# Side-chain replacements in a nanobody against a histidine kinase

The target is a histidine kinase from Flavobacteriaceae, possibly a single domain of it: MSKHDFESAITKLISLKNSFDVFLKNNASQDSFEKIESDTEFGKAVAEIFNENKDNPNAKNLDFQYKKLIQIANDIQHLKTVNDNTLPDWLEDELEAVFKKIKDLLAILEKELN

The starting binder is a 126-residue nanobody (VHH): QVQLQESGGGLVQAGGSLRLSCAASGNIDSISWTGWYRQAPGKERELVASIFRNGYTAYADSVKGRFTISRDNAKNTVYLQMNSLKPEDTAVYYCAAQGAPTSSGQRILSNDNIYWGQGTQVTVSS

Folding the sequences together gives this model.
């Protein structure tokens, strides 16, 4: 993956971000949970980059940031089950920061590994 | 791997109070949220209260103003203070915690990292 297709990884990231945007806007929607749960493509890309570059600090951080996305999705799902209220701003802020960091890391890794 | 141990359940008269405890052990530095669920006979398990690593708390509407969730970081213990108890609060109360994902290939919204205690019975008599 890393030597072949960072453009595809970015496309997959955009798709995942769109799924999260829907997830944030819909209170307790089963359809939005299903869209995120079924979107495995970016996770596969991250795993491939990390497994091929385990000693690279930026690949390690990419893996870490993706795991934070998983955690944030679980936090959102959890809060939506307590009540169907609007999500707190700190969750949206965390999500935005993690997506930005992932995008930056992919750009760095493209330069390092191509 | 997180282990959760509940305590503090029992029998109490309506209007009374109980405090539940959930002691956590194992890889606790990675816990995002800890929550209390309850399940009454014939009903689905419902989330009652949650506390997040950053201290944010959330409550089900049915318990707001009566229940308070808190955390003692020195003891790695989360508490549920239950005041003004009603017979409707009778249930088995479960502690649950969300741990860190184990793999980047893991699907988003996987339940693999949720840990559960064994539950503690709360019975509120009229």
């Amino acid at each position: 993956m890393s030597k072949h297709d960072f453009e595809s990884a970015i496309t997959k990231l955009i798709s995942l971000k769109n799924s999260f945007d829907v997830f944030l806007k819909n209170n307790a929607s089963q359809d939005s949970f299903e869209k995120i749960e079924s979107d495995t493509e970016f996770g596969k890309a991250v795993a491939e980059i990390f497994n091929e570059n385990k000693d690279n600090p930026n690949a390690k951080n990419l893996d870490f940031q993706y795991k934070k996305l998983i955690q944030i999705a679980n936090d959102i799902q959890h809060l939506k089950t307590v009540n169907d209220n609007t999500l707190p701003d700190w969750l949206e802020d965390e999500l935005e920061a993690v997506f930005k960091k992932i995008k930056d890391l992919l750009a760095i890794l493209e330069k390092e590994l191509n | 791997q997180v282990q959760l141990q509940e305590s503090g359940g029992g029998l109490v008269q309506a209007g009374g109070s109980l405090r539940l405890s959930c002691a956590a052990s194992g890889n606790i530095d990675s816990i995002s949220w800890t929550g209390w669920y309850r399940q009454a006979p014939g009903k689905e398990r419902e989330l009652v209260a949650s506390i997040f690593r950053n201290g944010y708390t959330a409550y089900a509407d049915s318990v707001k103003g009566r229940f308070t969730i808190s955390r003692d970081n020195a003891k790695n213990t989360v508490y549920l203070q239950m005041n003004s108890l009603k017979p409707e609060d009778t249930a088995v109360y479960y502690c649950a915690a969300q741990g860190a994902p184990t793999s980047s290939g893991q699907r988003i919204l996987s339940n693999d990292n949720i840990y559960w205690g064994q539950g503690t019975q709360v019975t509120v008599s009229s």

The site is mostly helical. In the starting model, the binder's CDR1, CDR2 and adjoining framework face target Gln71, Asp75, His78, Leu79 and Trp90. CDR3 reaches a hydrophobic patch around target Leu16, Phe20, Ile36 and Tyr66, with the acidic Glu37 and Asp63 nearby. Numbering is sequential along each chain and follows no antibody scheme.

All structures and binding effects here are computed, not measured. Each variant is compared with the parent sequence, the best design up to that point.

## S32G + S50E + S104D + R107E

Binder Ser32, Ser50 and Ser104 hydrogen-bond to target Asp75, His78 and Asp63, respectively, and Arg107 forms a salt bridge with target Glu37. Predicted affinity decreases sharply, and the starting design is retained.

The model cannot place this variant reliably. Charge repulsion is a plausible cause, since the replacements at 104 and 107 put acids where the target is already acidic.

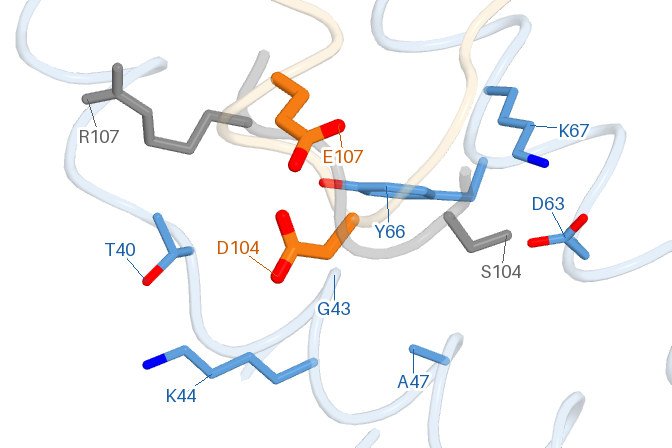
S104D and R107E with target residues including Lys44, Asp63 and Lys67; in close-ups, old side chains are gray, new ones orange and target residues blue. Each close-up shows one of several predicted models, with close polar atoms joined by dashes; only those that persist from model to model count as bonds in the text.

## G99V + I108F

Binder Gly99 has no stable contact, while Ile108 rests against target Leu16, Phe20, Ile36 and Tyr66. The variant is superior by the score and becomes the parent sequence.

Phe108 meets target Phe20, Ile36, Glu37, Tyr66 and Ile70, and its larger ring may fill the patch more fully. Val99 only grazes target Gln71, but binder Ser32 and Gln98 gain hydrogen bonds to that residue, so either replacement could contribute.

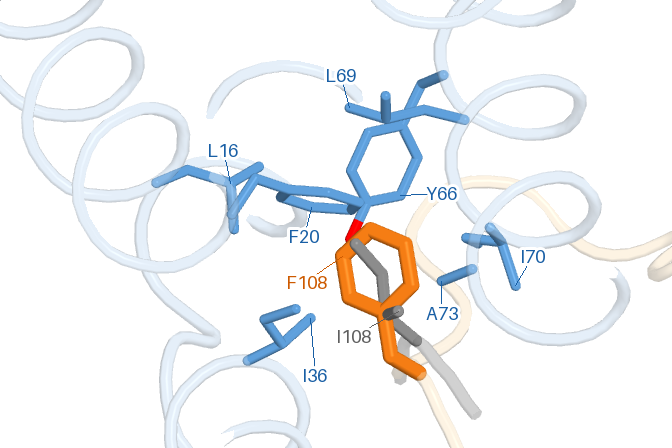
I108F among target Leu16, Phe20, Ile36, Tyr66 and Ile70.

## Y56M

In CDR2, Tyr56 lies against target Leu79, Pro88 and Trp90. The predicted effect is negative, so tyrosine stays.

Of those partners, Met56 keeps only Trp90. Because this replacement is made alone, the loss belongs to position 56: a flexible chain apparently covers this surface less well than a broad ring.

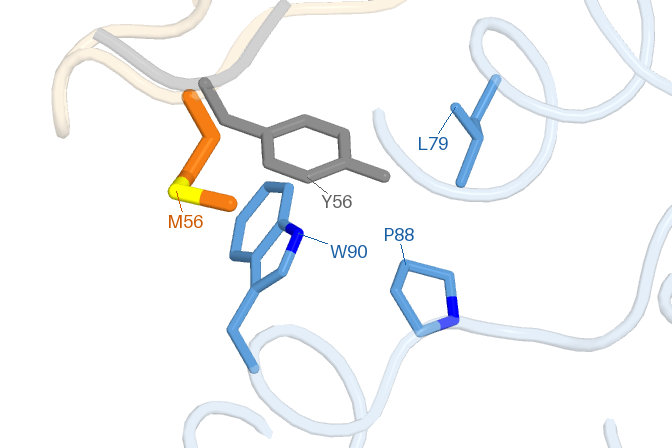
Y56M beside target Leu79, Pro88 and Trp90.

## Y59G + S110N

Binder Tyr59 makes a backbone hydrogen bond to target Asn83, and Ser110 touches target Phe33. Predicted affinity is essentially unchanged, and the parent sequence stands.

Gly59 preserves the bond, which needs no side chain. Asn110 exchanges the old contact for a backbone hydrogen bond to target Asn74.

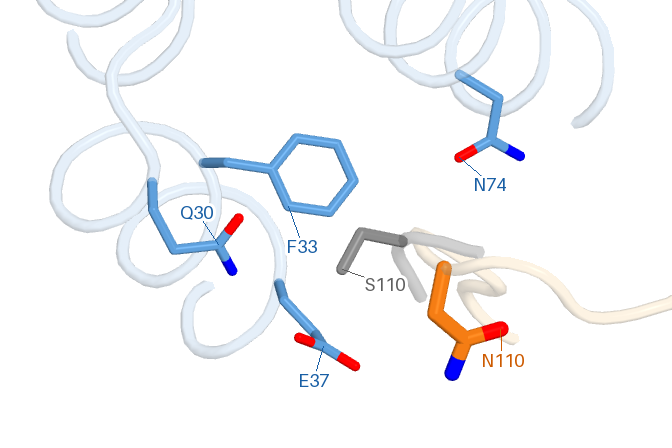
S110N near target Phe33, Glu37 and Asn74.

## W33Y + F52I + F108P + S110R

Binder Trp33 contacts target His78, and Phe52 spans target Asp75, His78 and Leu79. Phe108 occupies the hydrophobic patch, with Ser110 against target Phe33. This variant is expected to be a much weaker binder and is dropped.

Tyr33 keeps target His78, whereas Ile52 loses it and reaches target Trp90. Pro108 and Arg110 touch only target Glu37. Emptying the patch probably contributes to the loss, which occurs despite new salt bridges from binder Arg53 to target Asp75 and Glu94.

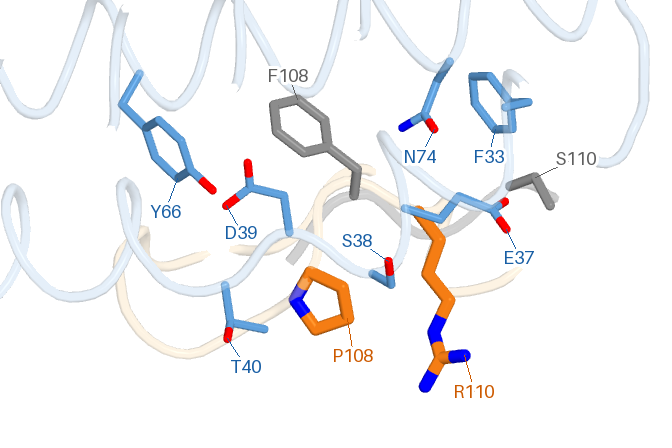
F108P and S110R with target Phe33, Glu37, Tyr66 and Asn74.

## N54G + Q106L + F108V + N111R

Binder Asn54 leans on target Trp90, Gln106 skims target Tyr66 and Ile70, Phe108 sits in the patch, and Asn111 has no regular partner. The predicted effect is strongly negative, and nothing is carried forward.

Gly54 and Arg111 make no lasting contact, while Leu106 meets target Lys44 and forms a backbone hydrogen bond to target Tyr66. Val108 retains only target Ile70, suggesting that it is too small for the patch, although the other replacements may share the cost.

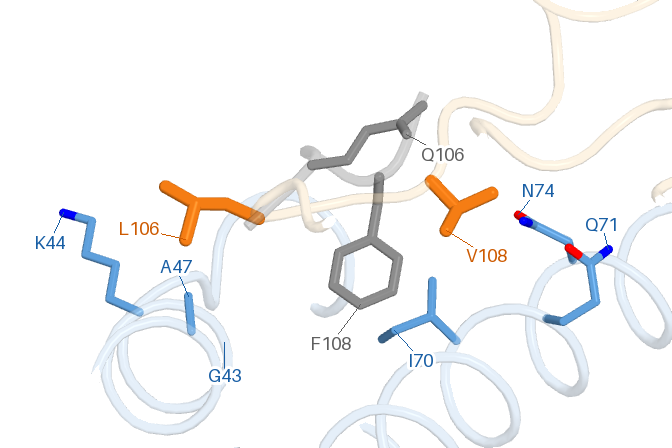
F108V and Q106L near target Lys44, Ala47 and Ile70, with the old binder laid onto the new pose.

## W33H + F52W + A100L + Q106I

Binder Trp33 and Phe52 both adjoin target His78, Ala100 contacts target Gln71, and Gln106 brushes target Tyr66 and Ile70. The variant is inferior by the score and is set aside.

His33 and Trp52 each add a hydrogen bond to target Asp75, Leu100 stays on target Gln71, and Ile106 reaches target Thr40. Elsewhere, binder Tyr59 loses its bond to target Asn83, and Gln98 and Pro101 lose interactions with target Gln71. The bulkier residues may gain local contacts at their neighbors' expense.

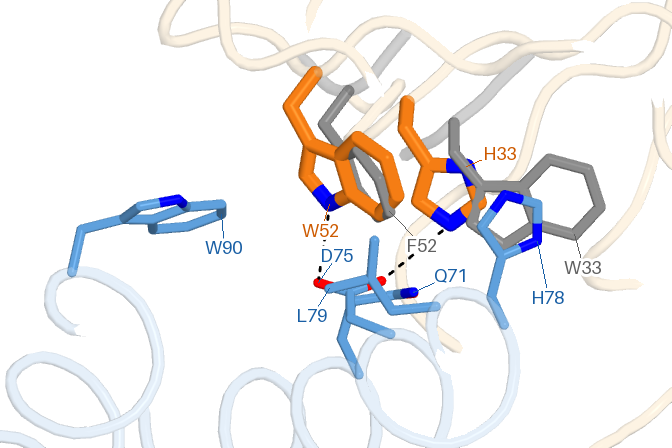
F52W and W33H with target Asp75, His78, Leu79 and Trp90.

## S32R

In CDR1, Ser32 hydrogen-bonds to target Gln71 and Asp75. Predicted affinity increases, and arginine enters the parent sequence.

Arg32 lies along both former partners and forms salt bridges with target Asp75 and Glu94. Its length and positive charge likely suit this acidic pair, outweighing the interactions that binder Gln98 and Ala100 lose with target Gln71.

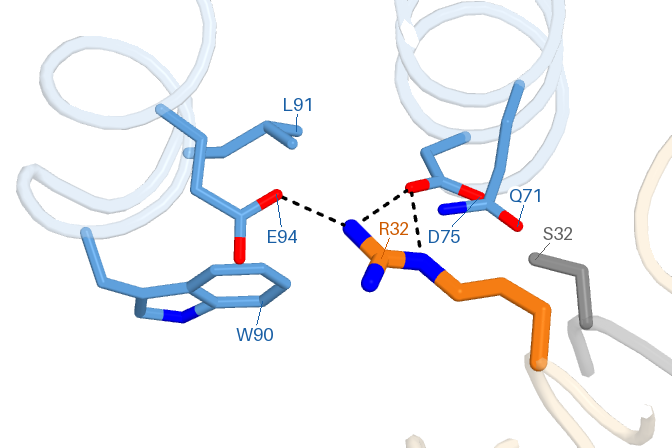
S32R with target Gln71, Asp75, Trp90 and Glu94.

## A100P + S104P + G105L + L109G

In CDR3, Ala100 grazes target Gln71, Ser104 hydrogen-bonds to target Asp63, Gly105 has no stable partner, and Leu109 contacts target Phe33 and Glu37. The predicted effect is positive, and all four replacements are carried forward.

Pro100 remains marginal. Pro104 settles against target Val46, Ala47 and Tyr66, and Leu105 against target Lys44 and Ala47. Gly109 makes a backbone hydrogen bond to target Asn74, while binder Phe108 picks up the old leucine's partners. Added nonpolar contact and a stiffer loop may both help, but their shares cannot be separated.

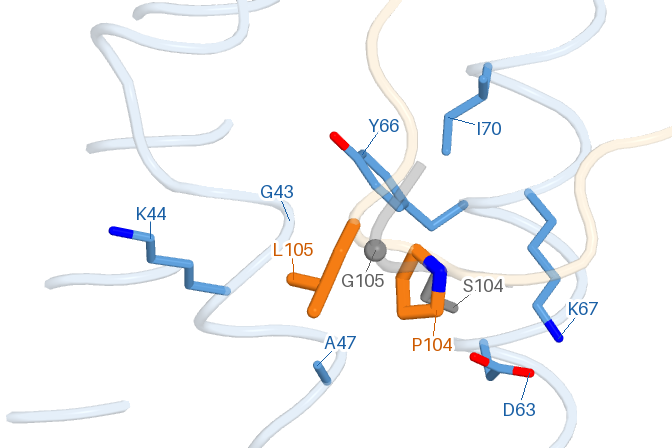
S104P and G105L with target Lys44, Ala47, Asp63 and Tyr66.

## Q98N + R107K

Binder Gln98 only just reaches target Asn74, and Arg107 now forms a salt bridge with target Glu34. The predicted effect is neutral, leaving the parent sequence in place.

Asn98 hydrogen-bonds to target Gln71, while Lys107 merely skims target Glu37, Ile70 and Asn74. Either the salt bridge contributes little or the new bond compensates.

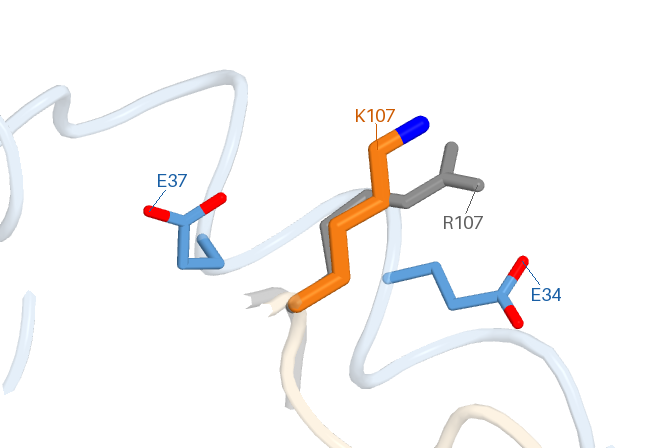
R107K near target Glu34 and Glu37.

## F52G + L105V

Binder Phe52 covers target Asp75, His78, Leu79 and Trp90, and Leu105 contacts target Lys44 and Ala47. By the score, the variant is far inferior, and it is discarded.

Gly52 has no stable contact, and Val105 only brushes target Gly43 and Ala47. Binder Trp33 gains contacts with target Asp75 and Leu79, but binder Tyr37 loses its hydrogen bond to target His78. The missing ring probably leaves a gap, and the shorter valine may add to the loss.

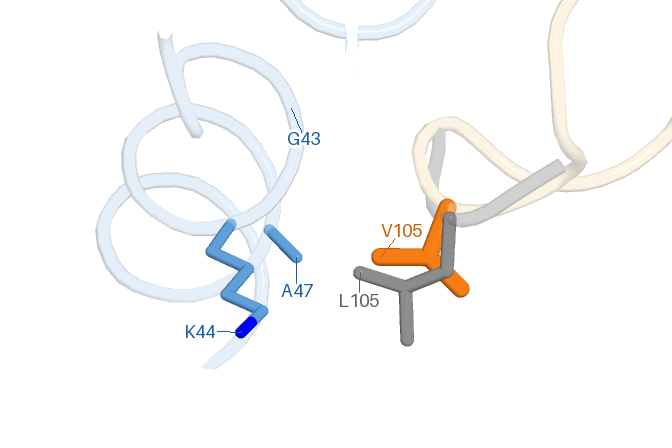
L105V beside target Gly43, Lys44 and Ala47.

## I28T + N111S

Neither Ile28 nor Asn111 of the binder steadily engages the target. Predicted affinity stays about level, and the parent sequence is kept.

Thr28 and Ser111 are equally uninvolved, which likely explains the result.

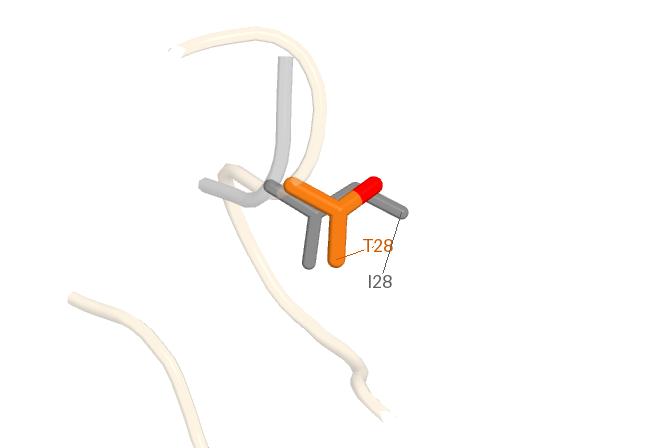
I28T, with no target residue close enough to draw.

## Q98N + T102K + R107K + D112E

Binder Gln98 grazes target Asn74, Thr102 makes a backbone hydrogen bond to target Lys67, Arg107 pairs with target Glu34, and Asp112 lacks a steady partner. The variant is comparable by the score and is not adopted.

Asn98 again bonds to target Gln71, Lys102 keeps the backbone bond, Lys107 rests on target Glu37, and Glu112 remains free. Position 102 seems tolerant because its bond does not depend on the side chain.

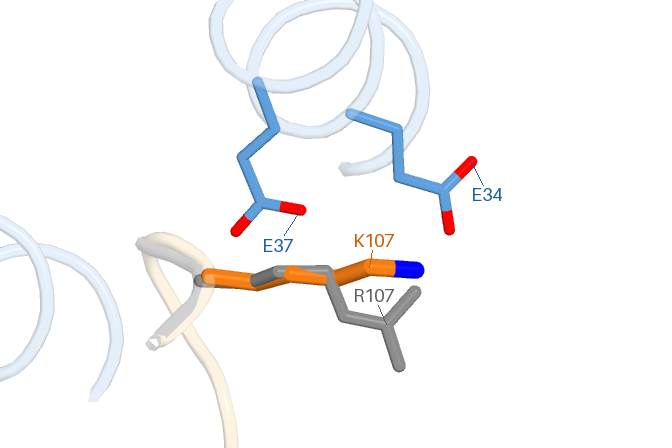
R107K with target Glu34 and Glu37.

## I114T

Ile114, late in CDR3, makes no persistent target contact. There is no appreciable change in predicted affinity, so isoleucine remains.

Thr114 also finds no partner, suggesting that polarity here matters little to the interface.

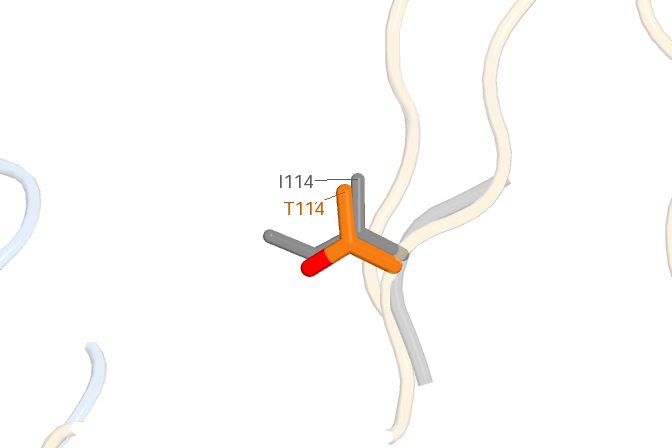
I114T, with no target residue within drawing range.

## R32Y + L105N + R107H + F108L

Binder Arg32 bridges target Asp75 and Glu94, Leu105 meets target Lys44 and Ala47, Arg107 pairs with target Glu34, and Phe108 spreads across the hydrophobic patch. A large decrease in predicted affinity follows, and the parent sequence stands.

Tyr32 touches target Gln71 and Asp75 but forms no salt bridge. Asn105 and His107 make only glancing contacts. Leu108 meets target Ile36, Glu37 and Ile70 but misses Leu16, Phe20 and Tyr66 of the patch. Lost charge pairing and reduced burial could both be responsible.

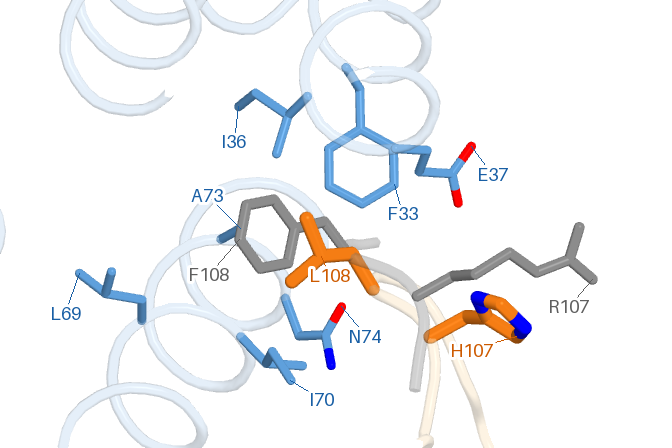
F108L and R107H with target Phe33, Ile36, Glu37 and Ile70.

## S50T + R53S

In CDR2, Ser50 touches and hydrogen-bonds to target His78, while Arg53 has no stable contact. This variant is expected to be a stronger binder and becomes the parent sequence.

Thr50 makes the same interactions, and Ser53 stays unengaged, so the local contacts do not explain the gain. Farther away, binder Arg107 gains a hydrogen bond to the backbone of target Glu37, and Phe108 trades target Phe33 for Ile36.

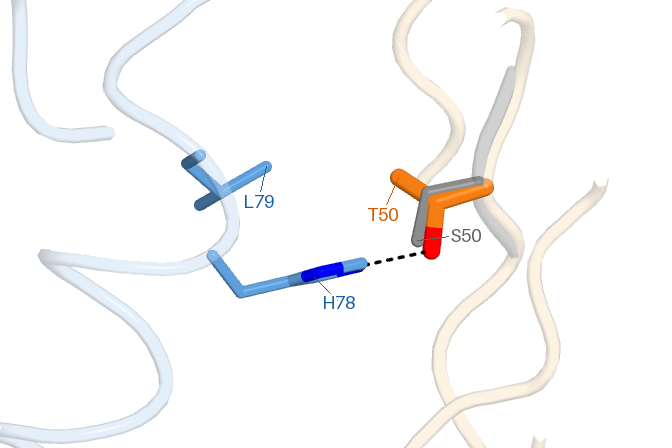
S50T beside target His78 and Leu79.

## R32K + F52N

Binder Arg32 pairs with target Asp75 and Glu94, and Phe52 covers target Asp75, His78, Leu79 and Trp90. The predicted effect is large and negative, so neither replacement is kept.

Lys32 contacts only target Gln71, and Asn52 scarcely reaches target Trp90. Binder Tyr37 again loses its bond to target His78. Positive charge alone may not suffice at position 32, although the simultaneous loss of the ring prevents a clean test.

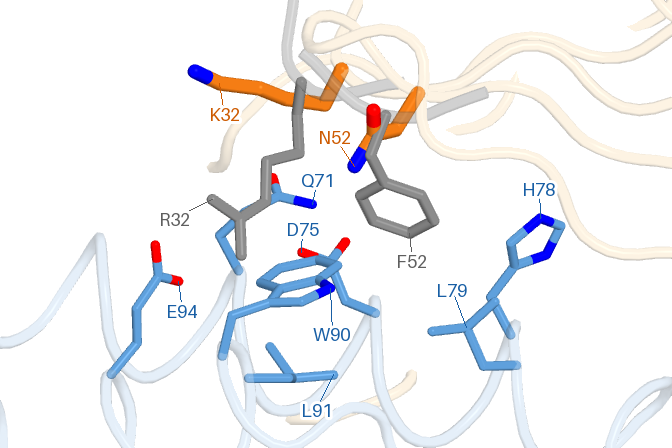
R32K and F52N with target Asp75, His78, Trp90 and Glu94.

## F52D + Y56L + L105M + S110I

Binder Phe52 and Tyr56 share target Leu79 and Trp90, Leu105 rests on target Lys44 and Ala47, and Ser110 makes a backbone hydrogen bond to target Asn74. The variant is markedly inferior by the score and is rejected.

No dependable binding arrangement emerges, so new contacts cannot be assigned. Removing both rings while introducing an acid near target Asp75 is a plausible cause.

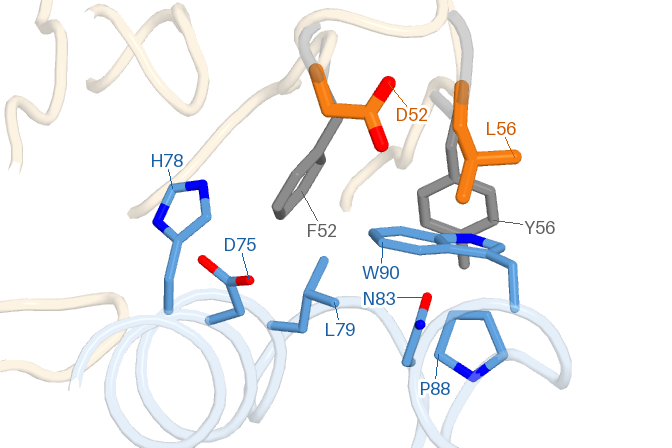
Y56L and F52D near target Asp75, Leu79, Pro88 and Trp90, with the variant laid onto the earlier design's pose.

## The final design

The best design overall has this sequence: QVQLQESGGGLVQAGGSLRLSCAASGNIDSIRWTGWYRQAPGKERELVATIFSNGYTAYADSVKGRFTISRDNAKNTVYLQMNSLKPEDTAVYYCAAQVPPTSPLQRFGSNDNIYWGQGTQVTVSS

It carries S32R + S50T + R53S + G99V + A100P + S104P + G105L + I108F + L109G. Its interface is modelled with confidence, and it is expected to be a much stronger binder than the starting nanobody.

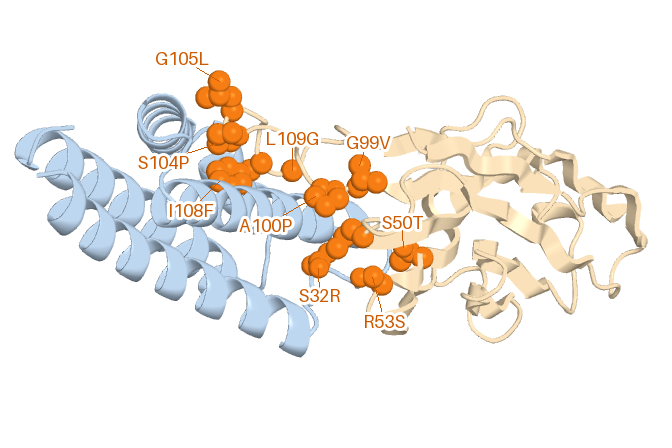
The final complex, with the target pale blue, the binder pale orange and side chains that differ from the start as orange spheres.

## What this target wants from a binder

In CDR1 and CDR2, the predictions favor arginine at binder position 32, reaching target Asp75 and Glu94, and tyrosine at 56, covering target Leu79, Pro88 and Trp90. Single replacements support both choices. They also favor phenylalanine at 52, although it is only ever changed alongside other residues, and a small, neutral hydrogen-bonding side chain at 50, facing target His78.

In CDR3, the favored arrangement places phenylalanine at 108 in the patch around target Phe20, Tyr66 and Ile70. Binder Pro104 and Leu105 supply nonpolar contact near target Ala47, and Gly109 bonds through its backbone to target Asn74. This evidence comes from combined replacements.

The predictions argue against shrinking the rings at binder positions 52, 56 and 108, giving up Arg32, or facing the target's acids with more acids. They are largely indifferent to the replacements tried at 28, 112 and 114, which lack steady contacts, and at 59 and 102, which bond through the backbone.